# Fitting a helical minibinder to a MoaD/ThiS protein

The starting design, an 83-residue minibinder, laid two helices against the strands and loops of a MoaD/ThiS family protein from Streptomyces.

Target: MARVRIIVYPLTGGGGRRVRANGEILGRARSLGELLEFLRRAGLDPEDVDLRDPELFEWRGGGPDLWE

Starting binder: SSEEERKKVDLIADSILGTVQEYAAQGDEAEVIKEVKEDVKYLPEYAGEMFNIFKEVFGTVDWKKDPEKFKEELRERFLKVIQ

Co-folded model of the target and the binder:
Amino acid sequence: MARVRIIVYPLTGGGGRRVRANGEILGRARSLGELLEFLRRAGLDPEDVDLRDPELFEWRGGGPDLWE
Amino acid sequence: SSEEERKKVDLIADSILGTVQEYAAQGDEAEVIKEVKEDVKYLPEYAGEMFNIFKEVFGTVDWKKDPEKFKEELRERFLKVIQ
Repeated sequence: MARVRIIVYPLTGGGGRRVRANGEILGRARSLGELLEFLRRAGLDPEDVDLRDPELFEWRGGGPDLWE
Repeated sequence: SSEEERKKVDLIADSILGTVQEYAAQGDEAEVIKEVKEDVKYLPEYAGEMFNIFKEVFGTVDWKKDPEKFKEELRERFLKVIQ
């Protein structure tokens, strides 16, 4: 069963949160807005994603409100 | 293309630094190994060599004292692998 799964890693000492989509490294996001831009570039419509959908997002070390 | 691979190298090196900063500081070396193996699979044809480079750099550059040097050493050596 193929699934799109976004992993958002914990904040690190270098700042921001690493973001991976399946096997692709999207980059380090320093805000929710940067995360949404990564998703847009990866072909996801940010207005159609539910940030709290556990079938889509795996939030490690804090939810979508933690960027600092 | 070579430009696309270079961009992926940059992302891999930064992701490895993040993994080390998160898990090595807690002594969770098994998780570091697991996540770094996933990171290098972003360039699967070079994954084995990049993982070996990671192990060498992890043993020789103190990521706590100089995280940017750690990342740059990875990046420079990864770039030689993909040339």

On the binder's first helix, Leu11 and Ser15 rested against target Ile25, and Asp14 paired with target Arg28. Binder Ser15, Thr19 and Glu22 all engaged target Arg18. On the second helix, Glu35 and Asp39 formed salt bridges with target Arg20, while Tyr42 lay across target Glu24 and Ile25.

All structures and binding effects here, however plausible, were computed rather than measured. Each mutant carried swaps in the baseline, the best binder up to that point.

## The first helix and the target's arginines

The first mutant changed aspartate 14 to serine and glutamate 38 to glutamine. Its predicted binding strength was far below the baseline's. No reliable bound arrangement emerged. Asp14 had bridged to target Arg28 while Glu38 only grazed target Arg20, so lost charge attraction was a plausible cause.

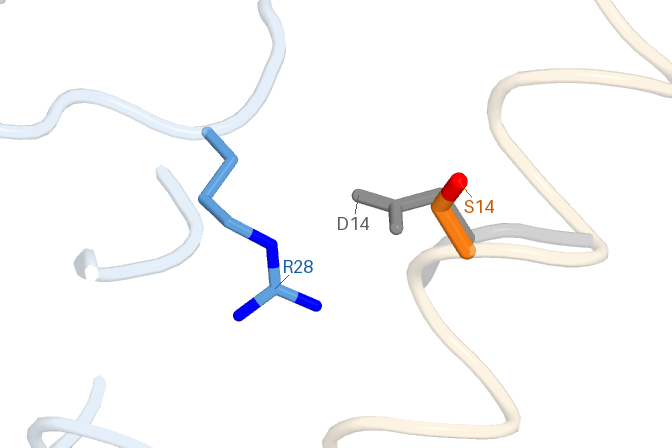
Aspartate 14 to serine near target Arg28, with the old side chain gray, the new one orange and target residues blue. Here and below, any dashes link polar atoms that lie close in one sampled model; the text goes by what most predictions agree on, which may be fewer bonds.

Given isoleucine 12 to arginine, aspartate 14 to alanine and glutamate 38 to serine, modelled binding dropped steeply. The binder could not be placed with confidence. Removing two acids and adding a positive charge probably suited this arginine-rich surface poorly.

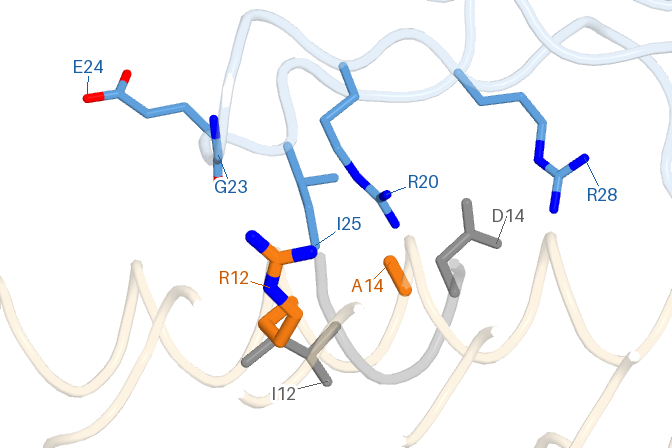
Isoleucine 12 to arginine and aspartate 14 to alanine, overlaid on the earlier pose near target Ile25 and Arg28.

Introducing leucine 11 to threonine and glutamate 22 to histidine was predicted to lower binding. The swaps shortened a hydrophobic side chain against target Ile25 and removed an acid paired with target Arg18, leaving the placement uncertain.

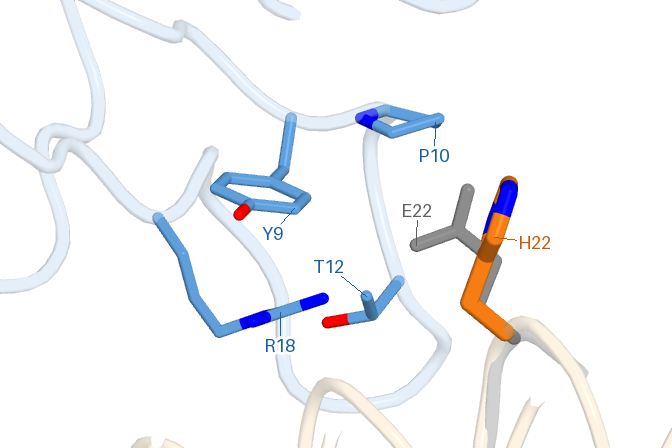
Glutamate 22 to histidine, overlaid on the earlier pose near target Pro10 and Arg18.

## Around the target's Thr12 loop

With glutamine 21 to glutamate, computed engagement of the target intensified. Glutamine had only brushed the loop. Glutamate nestled against target Thr12, hydrogen-bonded to it and to the backbone of target Gly14, and formed a salt bridge with target Arg28. The two side chains are similar in size, so the carboxylate likely made the difference. This mutant became the baseline.

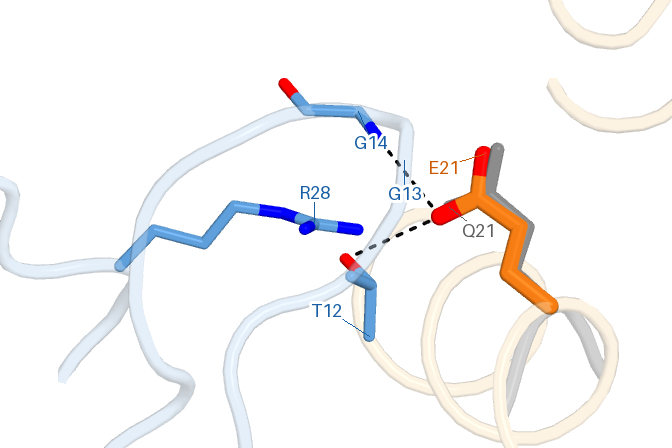
Glutamine 21 to glutamate near target Thr12, Gly14 and Arg28.

For serine 15 to tyrosine, leucine 17 to histidine and glycine 18 to lysine, predicted binding strength was much lower. No dependable complex was found. Binder Gly18 had sat close to target Arg18 and Arg28, probably an awkward place for a long, positive lysine.

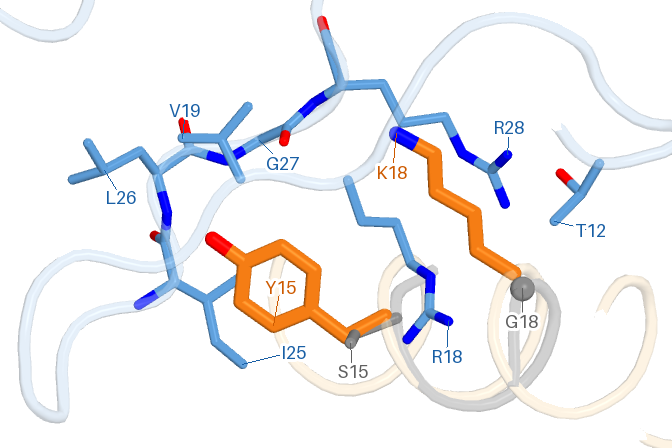
Serine 15 to tyrosine and glycine 18 to lysine, overlaid on the earlier pose near target Arg18, Ile25 and Arg28.

Given leucine 11 to glutamate, aspartate 14 to glutamine and glutamate 21 to aspartate, modelled binding fell sharply. The new contacts were unresolved, but the swaps put charge beside hydrophobic target Ile25 and altered both acids paired with target Arg28.

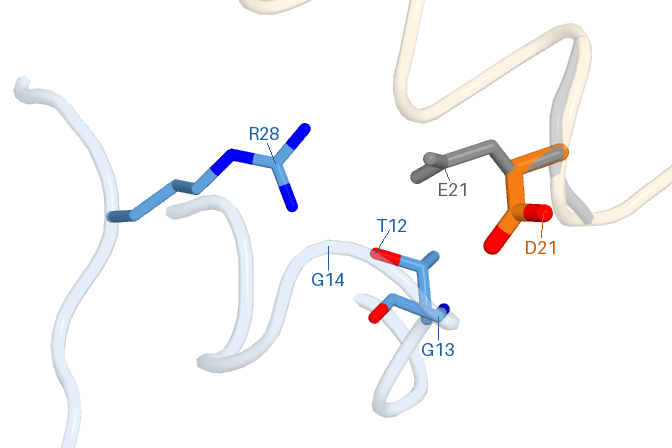
Glutamate 21 to aspartate, overlaid on the earlier pose near target Thr12 and Arg28.

Introducing glycine 18 to alanine, tyrosine 42 to glutamine and leucine 43 to valine lowered predicted binding. Ala18 touched target Arg18, Gln42 hydrogen-bonded to the backbone of target Ile25, and position 43 still made no lasting contact. However, binder Glu21 lost its hold on target Thr12, which may have outweighed the gains.

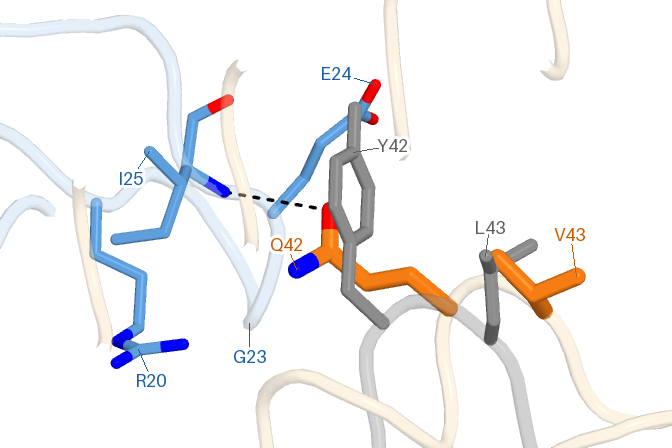
Tyrosine 42 to glutamine and leucine 43 to valine, shown with target Glu24 and Ile25.

With isoleucine 12 to leucine, glutamate 21 to arginine and aspartate 39 to glutamine, computed engagement waned greatly. The binder found no convincing position, perhaps because it had reversed a charge facing target Arg28 and neutralized another facing target Arg20.

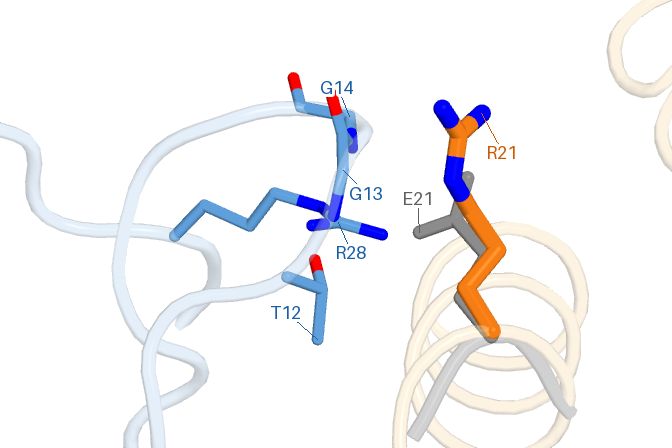
Glutamate 21 to arginine, overlaid on the earlier pose near target Thr12 and Arg28.

## Along the face of the first helix

For leucine 11 to asparagine alone, predicted binding strength was far below the baseline's. Leucine had leaned on target Ile25, and the mutant had no trustworthy fit. A small polar amide apparently could not replace that hydrophobic contact.

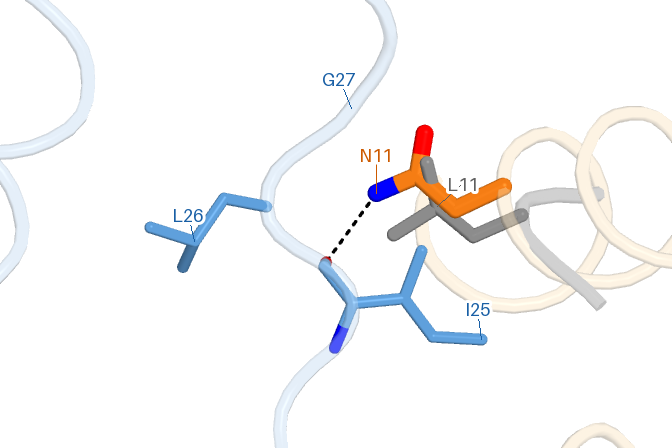
Leucine 11 to asparagine near target Ile25 and Leu26.

Given leucine 11 to phenylalanine, leucine 17 to tyrosine and glutamate 35 to tyrosine, modelled binding plunged. Aromatic rings replaced side chains that had met target Ile25, Arg28 and Tyr9, respectively. Crowding was possible, though no reliable structure showed it.

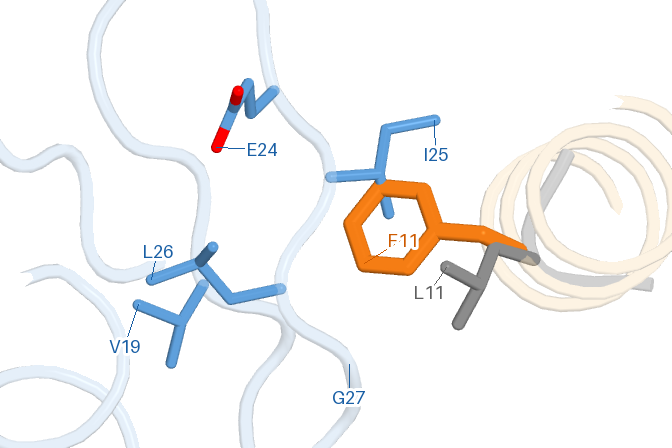
Leucine 11 to phenylalanine, overlaid on the earlier pose near target Ile25 and Leu26.

Introducing serine 15 to aspartate, glycine 18 to aspartate and glutamate 22 to leucine was predicted to weaken binding severely. The docking became uncertain. Extra negative charge was evidently not enough, perhaps because one acid faced target Ile25 and the other had little room.

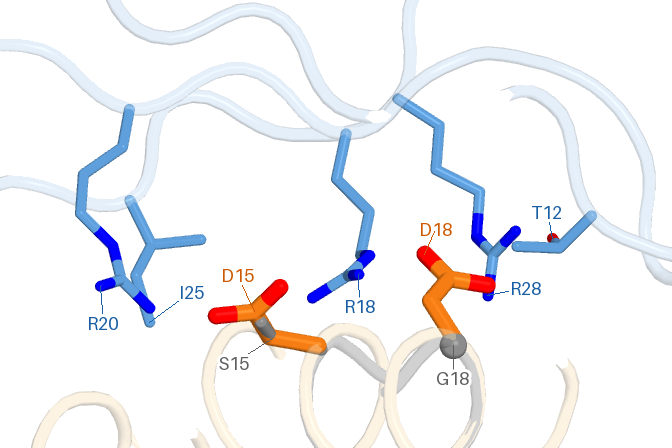
Serine 15 and glycine 18, both to aspartate, overlaid on the earlier pose near target Arg18 and Ile25.

With glutamate 21 to leucine and glutamate 22 to methionine, computed engagement waned. Met22 kept the contact with target Pro10, but Leu21 merely skimmed target Gly14, giving up glutamate's hydrogen bonds and salt bridge. New bridges from binder Glu35 and Asp39 to target Arg18 apparently did not compensate.

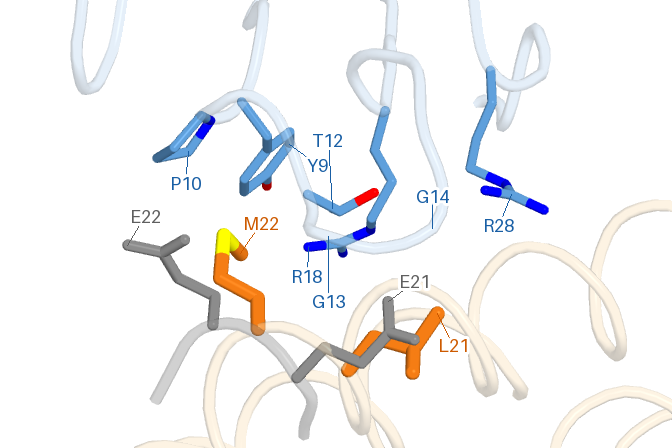
Glutamate 21 to leucine and glutamate 22 to methionine near target Pro10, Thr12 and Gly14.

## Around the target's Ile25 strand

For serine 15 to threonine and tyrosine 42 to asparagine, predicted binding strength was far higher than the baseline's. Thr15 stayed against target Ile25, while Asn42 added hydrogen bonds to the backbone of target Gly23 and Ile25. A short amide can pair neatly with exposed backbone, although neither swap was tested alone. Some contacts disappeared, including binder Leu11's with target Ile25. Both swaps were carried forward.

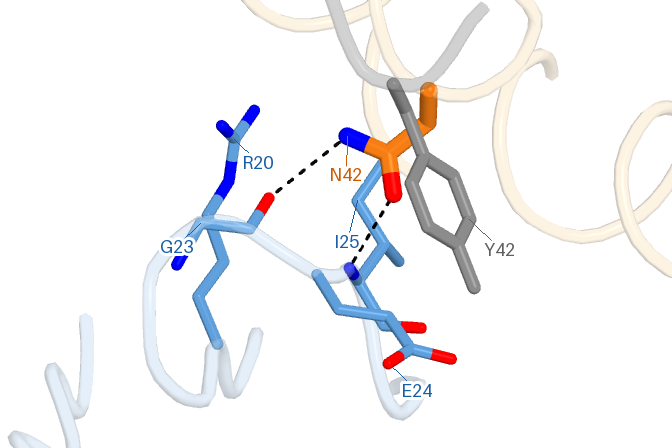
Tyrosine 42 to asparagine near target Gly23 and Ile25.

Given threonine 15 to histidine, glutamate 22 to glutamine and lysine 37 to glutamine, modelled binding rose. His15 reached beyond target Ile25 to touch target Tyr9 and Arg18, making a backbone hydrogen bond with the latter. Gln22 traded a salt bridge with that arginine for a hydrogen bond, and position 37 stayed out of steady contact. Binder Leu11 now met target Leu26, and Glu21 switched its backbone partner to target Gly13. Broader packing may have helped. All three swaps joined the baseline.

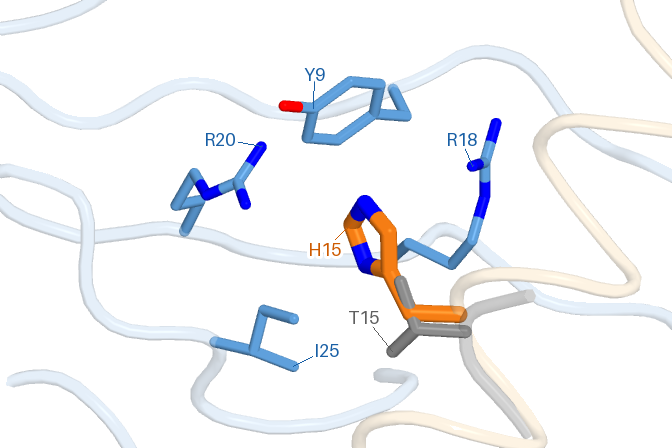
Threonine 15 to histidine near target Tyr9, Arg18 and Ile25.

## Between target Arg18 and the loop

Introducing glutamate 21 to valine, glutamine 22 to lysine and glutamate 38 to aspartate greatly lowered predicted binding. No clear placement remained. Valine's side chain could not hydrogen-bond to the loop, lysine may have repelled target Arg18, and the third swap shortened a residue contacting target Arg20.

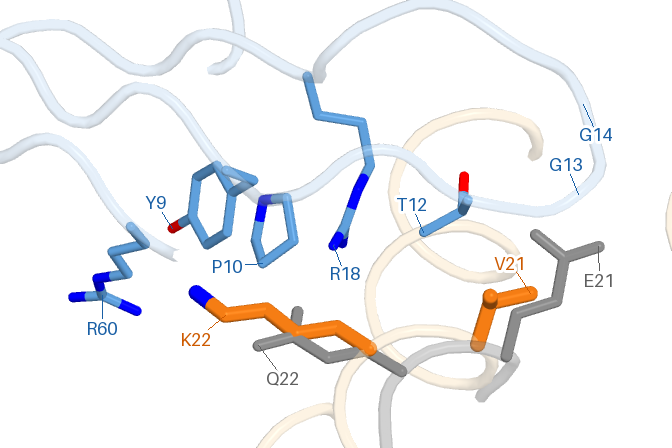
Glutamate 21 to valine and glutamine 22 to lysine, overlaid on the earlier pose near target Thr12 and Arg18.

With glutamate 21 to arginine, glutamine 22 to histidine and asparagine 42 to glutamine, computed engagement waned sharply. Gln42 preserved asparagine's contacts. Arg21 and His22 still touched the loop, but hydrogen bonds to target Thr12, Gly13 and Arg18 vanished, as did binder Lys8's salt bridge with target Glu24. Packing alone seemed a poor substitute.

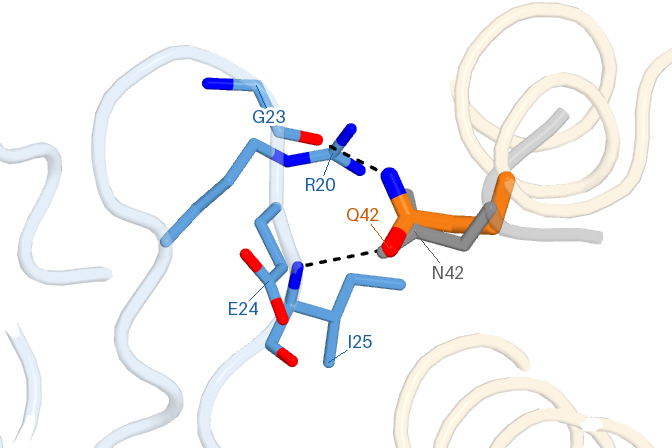
Asparagine 42 to glutamine near target Gly23, Glu24 and Ile25.

For histidine 15 to glycine and glutamine 22 to glutamate, predicted binding strength was far lower. The complex could not be modelled reliably. Earlier baselines had tolerated Glu22, so suspicion fell on glycine, which removed the ring's packing and tends to loosen helices, but the swaps were not separated.

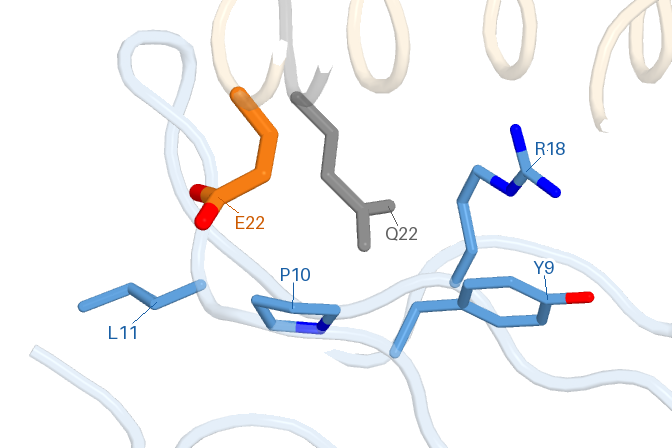
Glutamine 22 to glutamate near target Pro10 and Arg18.

Given glycine 18 to histidine alone, modelled binding dropped. The ring pressed against target Thr12, Arg18 and Arg28, but binder Glu21 lost its contacts with target Thr12 and Gly13. Filling this gap appeared to displace a more valuable interaction, echoing the mutant containing Ala18.

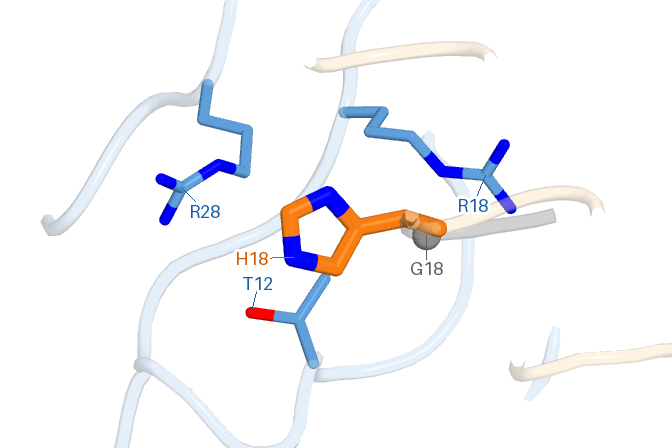
Glycine 18 to histidine near target Thr12, Arg18 and Arg28.

## The whole interface

The best design combined His15, Glu21, Gln22, Gln37 and Asn42. It was predicted to bind far better than the start, with a confidently modelled interface.

Final binder: SSEEERKKVDLIADHILGTVEQYAAQGDEAEVIKEVQEDVKNLPEYAGEMFNIFKEVFGTVDWKKDPEKFKEELRERFLKVIQ

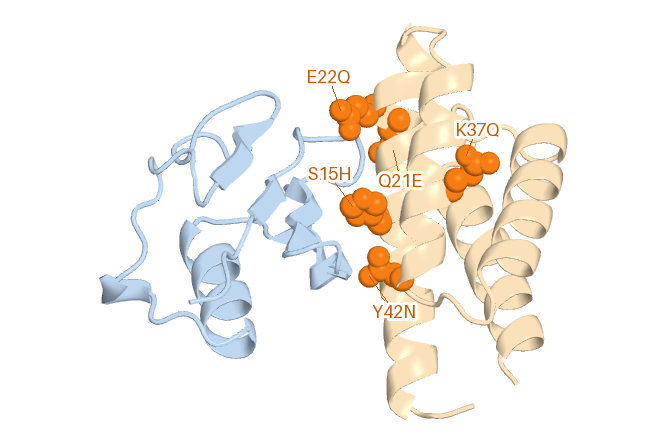
The final complex, with the target pale blue, the binder pale orange and side chains changed from the start as orange spheres.

The predictions favored glutamate at binder position 21 to hydrogen-bond with the target's loop, glycine at 18 to leave room, and hydrophobic leucine at 11 beside target Ile25 and Leu26. As parts of combined swaps, they also favored a histidine ring at 15, glutamine at 22 facing target Arg18, and asparagine at 42 against the target's backbone. Binder Asp14, Asp39 and Lys8 supplied complementary charges for target Arg28, Arg20 and Glu24, respectively.

The predictions disfavored a small polar residue at 11 and bulk at 18. They also went against combinations that replaced Glu21 or Asp14, or aimed positive charge at the target's arginines. Extra contacts were no bargain in these models when they cost the hydrogen bonds to the loop.